Researcher: The target is an HPt domain-containing protein from an unclassified Christiangramia, possibly just one domain of it: MLKSPNLDYIKQLSGGDKDFERKIITIIKKELPVEIQSYKKNISAREFEKAAENIHKIKHKIGIFQMEEAYKLAIDYEEALREKEDRYKEKFEIYLGQLKSFVESCEI

The starting binder is a nanobody, numbered sequentially along its chain: QVQLQESGGGLVQPGGSLRLSCAASGTRDIIYFMGWYRQAPGKERELVASIFSSGDTAYAESVEGRFTISRDNVKNTLYLQMNSLKPEDTAMYYCRDLEERSWGQGTQVTVSS

Backbone model:
């Protein structure tokens, strides 16, 4: 079953400091669209090594929001891209949409 | 696996400055999401500064404006510049890879009061 993205780890990191939590979320809200745009550019141009670097960065955010199934897929997708294969693309992009929606919904 | 070695701690007077260093070795993941924690005697560890893949930084309110986190990807080293030090900053300071959740040995900062 898919794990729902959540803020539990970010709350742990910030130790109850709500301003700090908001600053972390604000930075993620700023970074994620840029990383997604770069990924989409690189995968459409079949720049697979650059796309793998994009997945590596996005994987950190998947992990921060505790999307365990997506994280496992991201590991496999990153490896496939470094071997110049894109076979996990469709499934990964479903999870990416879920991550994008969750991050957009986070209140500051 | 990331191996982390903190250094640069010491004894300073209030108002003084220190720069902590964290030498990292191991996986390339160290350069994406790093932070500095501190633990004062009898208190829980707290994250005081973090740096993200973009280079953007976030600070706990208690240190904002006084501490600056930075990294050098060529040297694979994380820094914490601590200015305007207060007795309340006295703690063991740890760098940490926030995704892998590993801890170093720490470096002691003591601000005389």
């Amino acid at each position: 079953m898919l794990k729902s993205p959540n803020l539990d780890y970010i709350k742990q990191l910030s130790g109850g400091d709500k301003d700090f939590e908001r600053k972390i979320i604000t930075i993620i809200k700023k970074e994620l669209p840029v990383e997604i745009q770069s990924y989409k550019k690189n995968i459409s141009a079949r720049e697979f090594e650059k796309a793998a670097e994009n997945i590596h960065k996005i994987k950190h955010k998947i992990g921060i929001f505790q999307m365990e199934e997506a994280y496992k897929l991201a590991i496999d997708y990153e490896e496939a891209l470094r071997e110049k294969e894109d076979r996990y693309k469709e499934k990964f992009e479903i999870y990416l949409g879920q991550l994008k929606s969750f991050v957009e919904s986070c209140e500051i | 696996q990331v191996q982390l070695q903190e250094s640069g701690g010491g004894l300073v007077q209030p108002g003084g400055s220190l720069r902590l260093s964290c030498a990292a070795s191991g996986t390339r993941d160290i350069i994406y999401f790093m932070g500095w924690y501190r633990q004062a005697p009898g208190k829980e560890r707290e994250l005081v500064a973090s740096i993200f893949s973009s280079g953007d930084t976030a600070y706990a309110e208690s240190v904002e404006g006084r501490f600056t986190i930075s990294r050098d990807n060529v040297k694979n080293t994380l820094y914490l510049q601590m200015n305007s030090l207060k007795p309340e900053d006295t703690a063991m300071y740890y760098c940490r890879d926030l995704e892998e959740r590993s801890w170093g040995q720490g470096t002691q900062v003591t601000v005389s009061s």

Where do they meet?

Modeller: On a mostly helical face of the target. Its L13, F20, I24, I27 and I64 offer nonpolar surface, alongside polar residues such as K23, E31, H56, K57 and H60. The binder uses all three CDR loops and some framework. Every structure and outcome here is computed, with no lab measurement behind it.

Researcher: Where does the L98R mutant land relative to the starting design?

Modeller: About level, by prediction. In CDR3, L98 packs against target L13 and makes a backbone hydrogen bond to target Y9. Arginine instead lies against target Y9 and G63 and bonds to the G63 backbone. The exchange seems even, and the starting design remains the current lead.

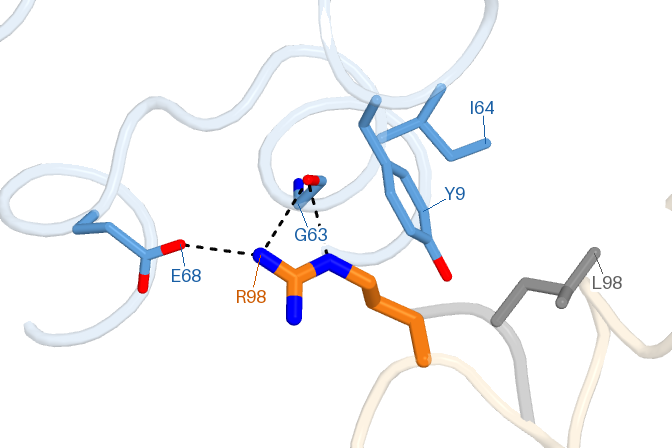
L98R near target Y9, G63 and I64, with the old binder laid onto the new pose, the old side chain gray, the new one orange and target residues blue. Throughout, dashed lines are the polar contacts of just the one model drawn; the discussion ignores those that don't recur across predictions.

Researcher: Is the F52I mutant a better binder than the current lead?

Modeller: No, it is predicted to be far poorer. The F52 ring in CDR2 rests on target I24 and I27, whereas the mutant has no reliable placement. Isoleucine is also hydrophobic, so the ring's reach or flat shape may be what matters.

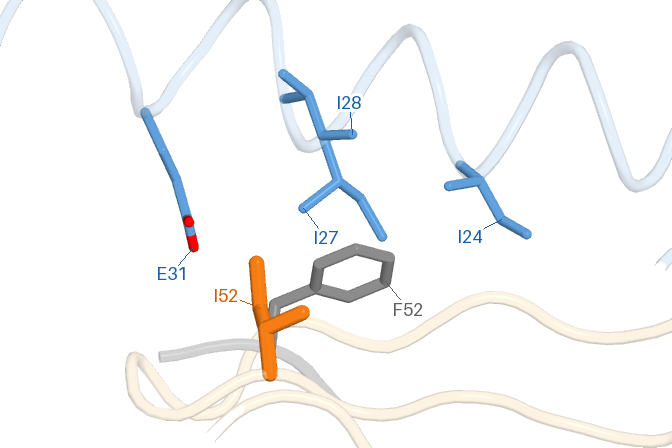
F52I with target I24, I27, I28 and E31.

Researcher: Does A58E damage the interface?

Modeller: Yes, predicted binding suffers. A58, in CDR2, sits against target F20. Glutamate forms a salt bridge with target K23 instead, but the binder shifts, and its Y32 loses its packing on target H56 and K57. The charge pair apparently cannot make up for the disturbed fit.

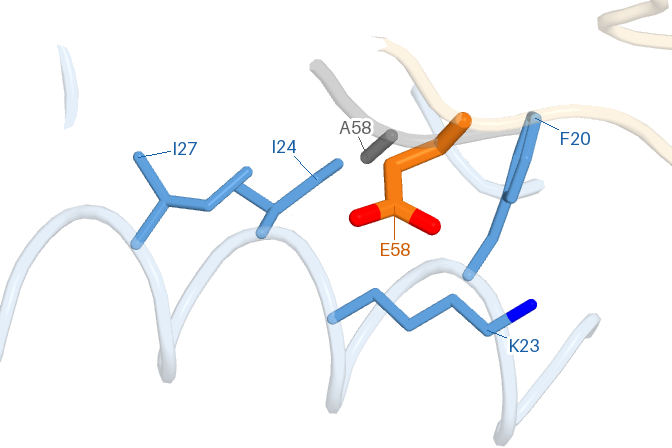
A58E with target F20, K23, I24 and I27.

Researcher: Does the F52D mutant bind less well than the current lead?

Modeller: Yes, far less well in the prediction, with no dependable pose. Replacing the ring with a short, charged side chain probably leaves target I24 and I27 without a nonpolar partner.

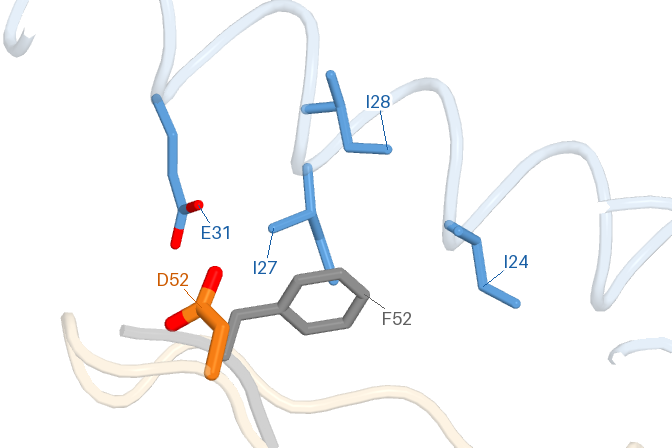
F52D laid onto the earlier design's pose, with target I24, I27, I28 and E31.

Researcher: Which way does D29Y/E99G shift affinity?

Modeller: Upward, by prediction, making this the current lead. In CDR1, D29 only grazes target H56, and tyrosine finds no lasting contact. In CDR3, E99 hydrogen-bonds to target H60 and Y71, while glycine merely brushes H60. Binder R101 gains a bond to the backbone of target G63. These contacts do not readily explain the gain, and neither mutation can be credited alone.

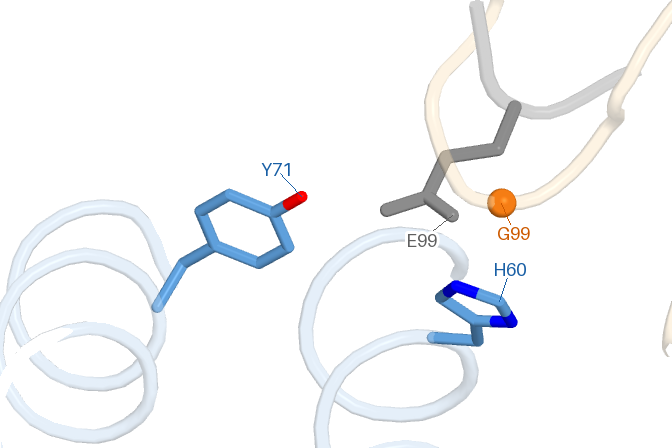
The E99G mutation with target H60 and Y71.

Researcher: Where does S54Y land against the current lead?

Modeller: It is predicted to be on par, so the lead stands. S54, in CDR2, bonds to target E31 through both backbone and side chain. Tyrosine keeps the backbone bond and spreads over target E31, V34 and E35, while binder S53 loses its bonds to E31 and E35. Extra packing may offset the lost hydrogen bonds.

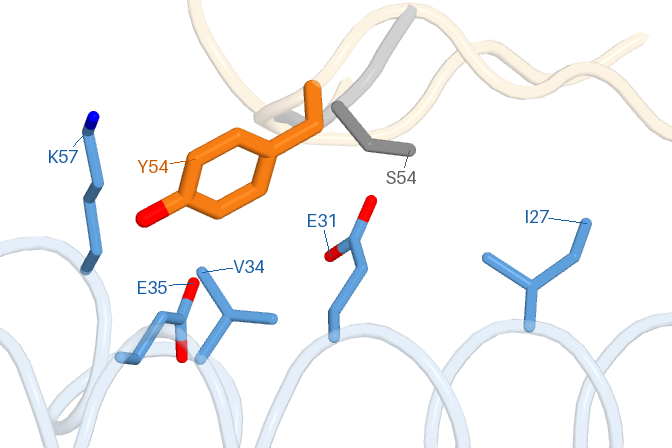
S54Y with target E31, V34 and E35.

Researcher: Does S54T make a better binder?

Modeller: No, a much poorer one in the prediction. Threonine keeps serine's hydrogen bonds and packing with target E31, so the contacts do not account for the drop. Bulk alone cannot either, since tyrosine is tolerated.

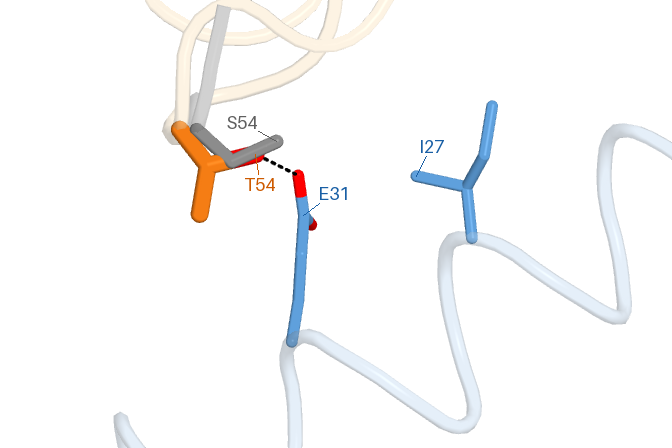
S54T with target I27 and E31.

Researcher: Does Y59I harm the interface?

Modeller: No, binding is expected to hold, and the lead is unchanged. In the current lead, this CDR2 tyrosine has only glancing contact with target F20 and K23. Isoleucine bonds to K23 through its backbone, which needs no particular side chain, so the ring seems dispensable.

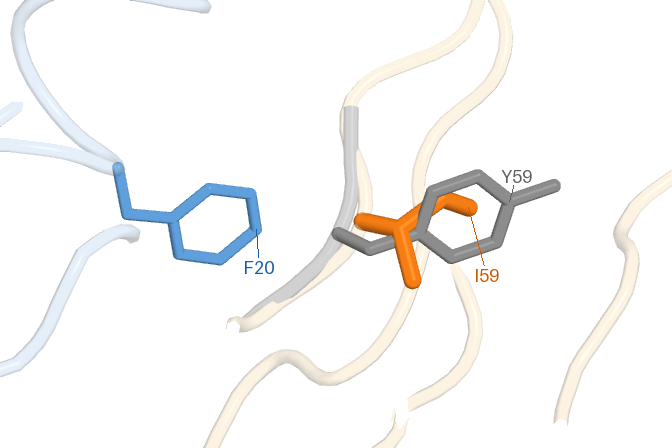
Y59I with target F20.

Researcher: Does F52M/E100Y bind less well than the current lead?

Modeller: Yes, predicted binding is far weaker. Methionine touches target I27 and I28, where phenylalanine covers I24 and I27. In CDR3, tyrosine packs against target H60, which E100 hardly reaches, and binder A60 loses target F20. Losing the ring at 52 is a plausible cause, but the two mutations cannot be separated.

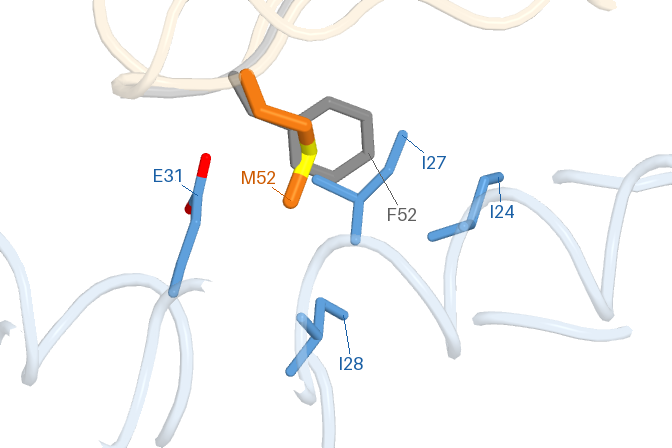
The F52M mutation with target I24, I27, I28 and E31.

Researcher: In which direction does S54N move affinity?

Modeller: Sharply downward, as modelled. Asparagine gives up both of serine's bonds to target E31 and rests on target I27. Binder S53 also loses its backbone bond to E31, and binder L47 leaves target L13. That rearrangement may contribute, though threonine fares badly even with the bonds at 54 intact.

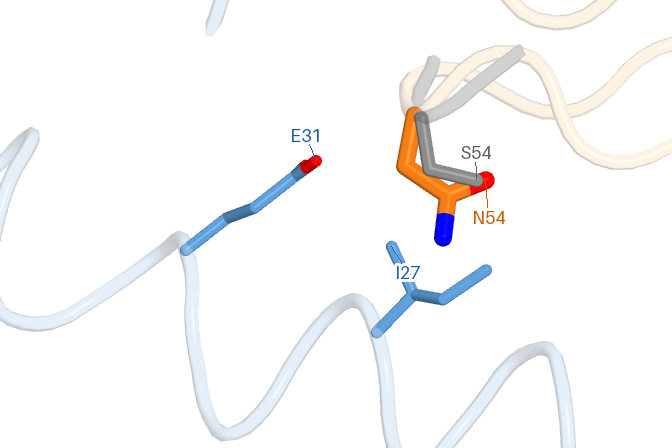
S54N with target I27 and E31, the old binder laid onto the new pose.

Researcher: How does A58T compare with the current lead?

Modeller: It is predicted to fall below it. Threonine still touches target F20, but three framework contacts go: binder L47 with target L13, binder A60 with target F20, and the salt bridge from binder E64 to target K23. A change at 58 seems to unsettle the neighbouring framework.

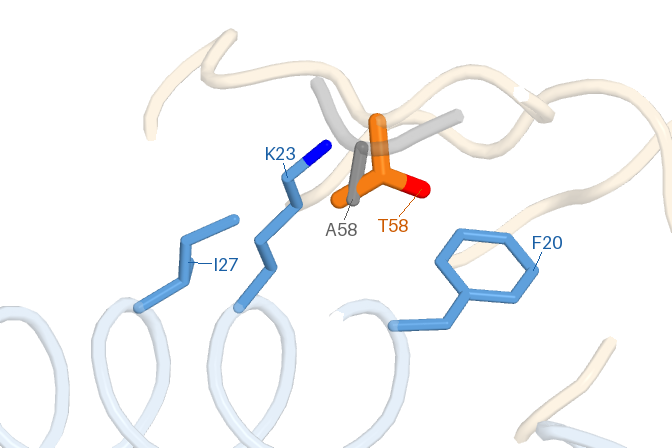
A58T with target F20, K23 and I27.

Researcher: Is A58S an improvement on the current lead?

Modeller: No, it is predicted to bind far more poorly. Serine keeps the contact with target F20, and binder R28 gains a salt bridge to target E49, but binder L47 again leaves target L13. Serine is small, so size cannot be the whole story. A hydroxyl may be unwelcome against the F20 ring, though that leaves open why serine fares worse than threonine.

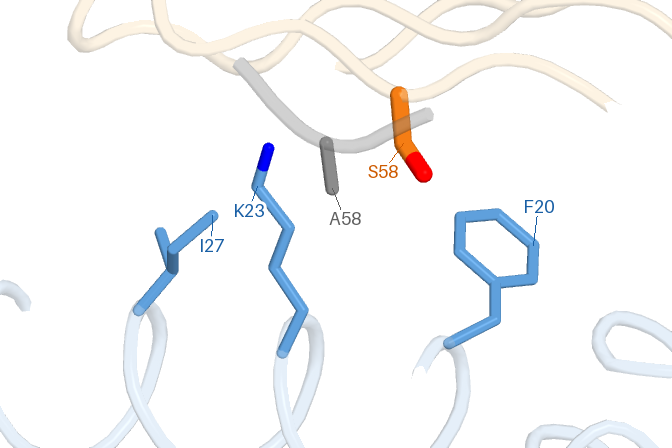
A58S with target F20, K23 and I27.

Researcher: Does D56N damage the interface?

Modeller: No, it is predicted to benefit binding and becomes the current lead. In CDR2, D56 lies on target I27 and forms a salt bridge with target K30, but the acidic target E31 is also nearby. Asparagine keeps the I27 contact and trades the salt bridge for a hydrogen bond to E31. Its neutral amide can donate to a carboxylate that aspartate would repel, which may explain the gain. Binder Y37 also picks up a bond to the backbone of target L13, and binder S50 meets target F20.

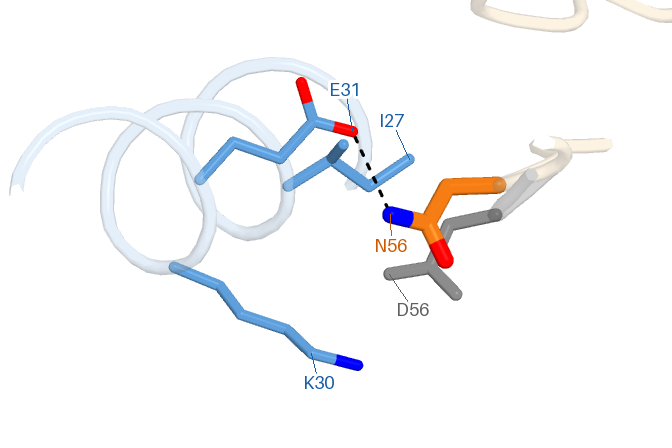
D56N with target I27, K30 and E31.

Researcher: Does F33I/R96Y bind less well than that?

Modeller: Yes, much less well, by prediction. F33, in CDR1, spans target I24 and I64, while isoleucine contacts target H60 and I64. In CDR3, R96 only skims target Y9 and L13, and tyrosine bonds to Y9. The hydrogen bonds just gained by binder Y37 and N56 disappear. Either mutation, or both, could be responsible.

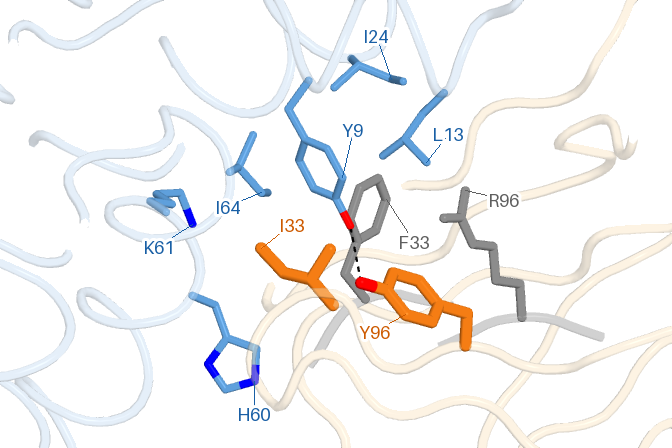
F33I/R96Y with target Y9, L13, I24, H60 and I64.

Researcher: What does N56R do to affinity?

Modeller: Predicted affinity drops. Arginine keeps the packing on target I27 but loses the bond to target E31 and lies against the positively charged target K30. With opposite charges side by side on the target, either charge at 56 probably meets some repulsion, which asparagine avoids.

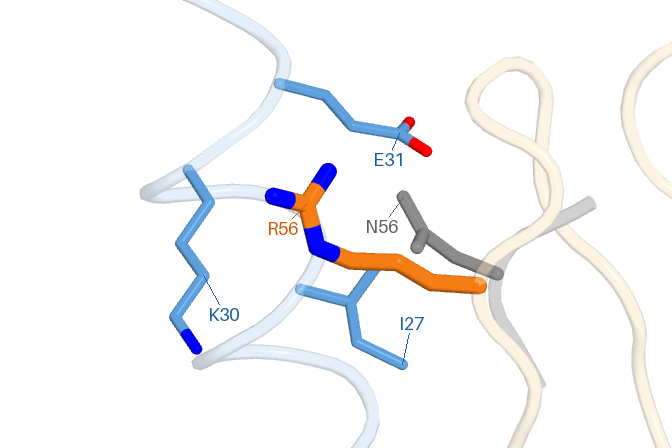
N56R with target I27, K30 and E31.

Researcher: Where does A58Y land relative to the current lead?

Modeller: Far below it in the prediction. Alanine here nestles against target F20 and K23. Tyrosine keeps F20 and bonds to target D17, but the pose moves, separating binder L47 from target L13, binder F52 from target I28 and binder N56 from target E31. The ring probably cannot fit without displacing the binder.

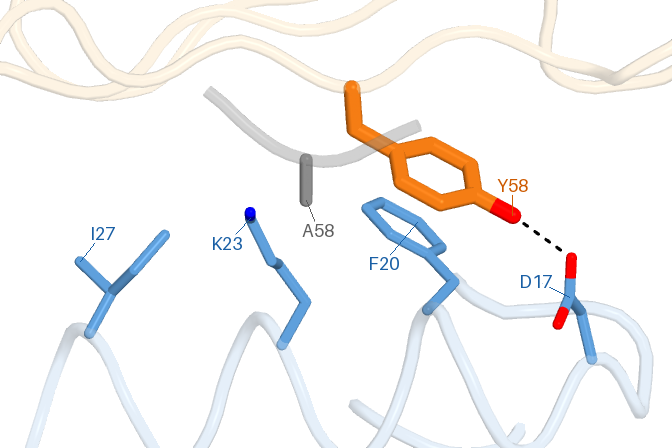
A58Y with target D17, F20, K23 and I27.

Researcher: Is the F52L mutant a better binder?

Modeller: No, it is expected to be far poorer. In the current lead, F52 covers target I27 and I28. Leucine keeps I27 but meets the charged target E31 in place of I28, and binder S54 loses its side-chain bond to E31. As with isoleucine, being hydrophobic is apparently not enough to replace the ring.

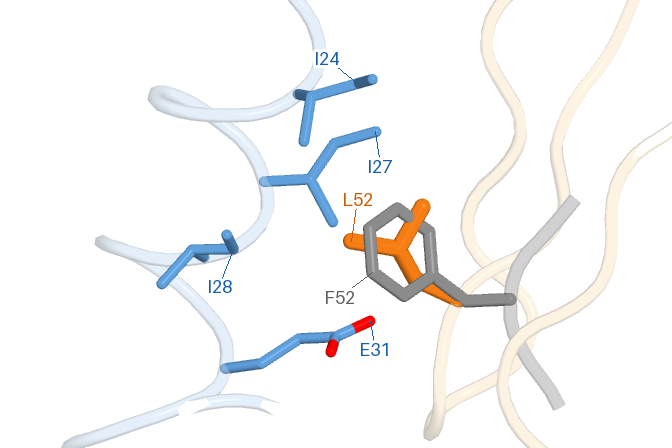
F52L with target I24, I27, I28 and E31.

Researcher: Does G99I harm the interface?

Modeller: No, predicted binding improves, and this mutant becomes the current lead. Glycine has no persistent contact, whereas isoleucine packs against target H60 and I64. That added nonpolar contact from CDR3 seems to outweigh the loss of the bond between binder R101 and the backbone of target G63.

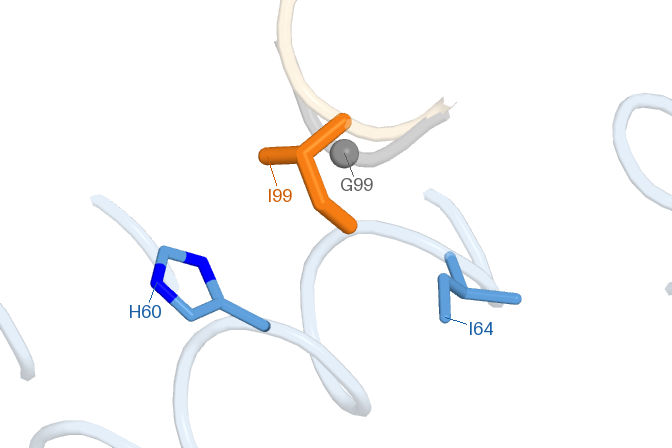
G99I with target H60 and I64.

Researcher: Does Y32F bind less well than the current lead?

Modeller: No, about as well, by prediction, so tyrosine stays. In CDR1, Y32 lies against target K57 and H60 and hydrogen-bonds to target K61. Phenylalanine loses that bond, keeps the packing and adds target H56. The hydroxyl appears optional.

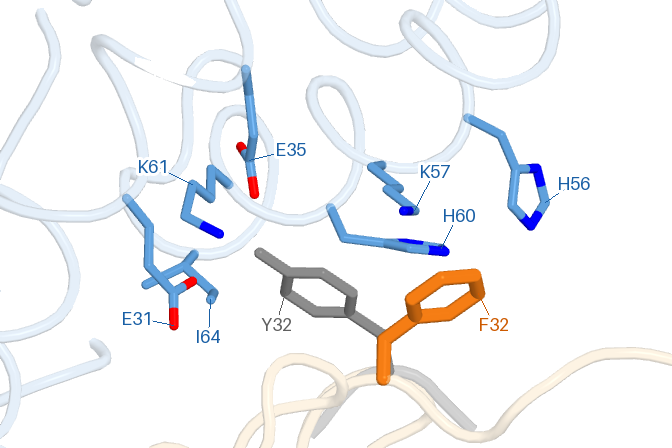
Y32F with target H56, K57, H60 and K61.

Researcher: Which design is best overall?

Modeller: The one carrying D29Y/D56N/E99I, with position 99 changed by way of glycine. Its interface is confidently modelled, and it is predicted to bind far better than the starting design: QVQLQESGGGLVQPGGSLRLSCAASGTRYIIYFMGWYRQAPGKERELVASIFSSGNTAYAESVEGRFTISRDNVKNTLYLQMNSLKPEDTAMYYCRDLIERSWGQGTQVTVSS

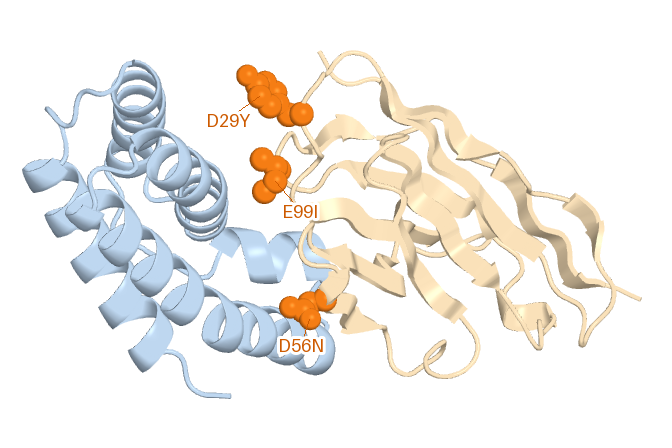
The whole final complex, with the target pale blue, the binder pale orange and side chains that differ from the start as orange spheres.

Researcher: What does this target want from a binder?

Modeller: The predictions favor close nonpolar contact along its helices. That means phenylalanine at binder 52 over target I24, I27 and I28, alanine at 58 against target F20, and isoleucine at 99 against target H60 and I64. Either aromatic ring tried at 32 serves beside target K57 and H60. Binder F33 and the framework's Y37, L47, A60 and E64 also contribute contacts, though none is tested alone, and the separate value of binder Y29 is unknown.

Beside target K30 and E31, they favor neutral asparagine at binder 56 over either charge. Position 54 accepts serine or tyrosine, while 59 tolerates isoleucine and 98 arginine. They argue against aliphatic or acidic replacements at 52, larger or polar residues at 58, and threonine or asparagine at 54. A new salt bridge or hydrogen bond is not predicted to pay when the surrounding packing is lost.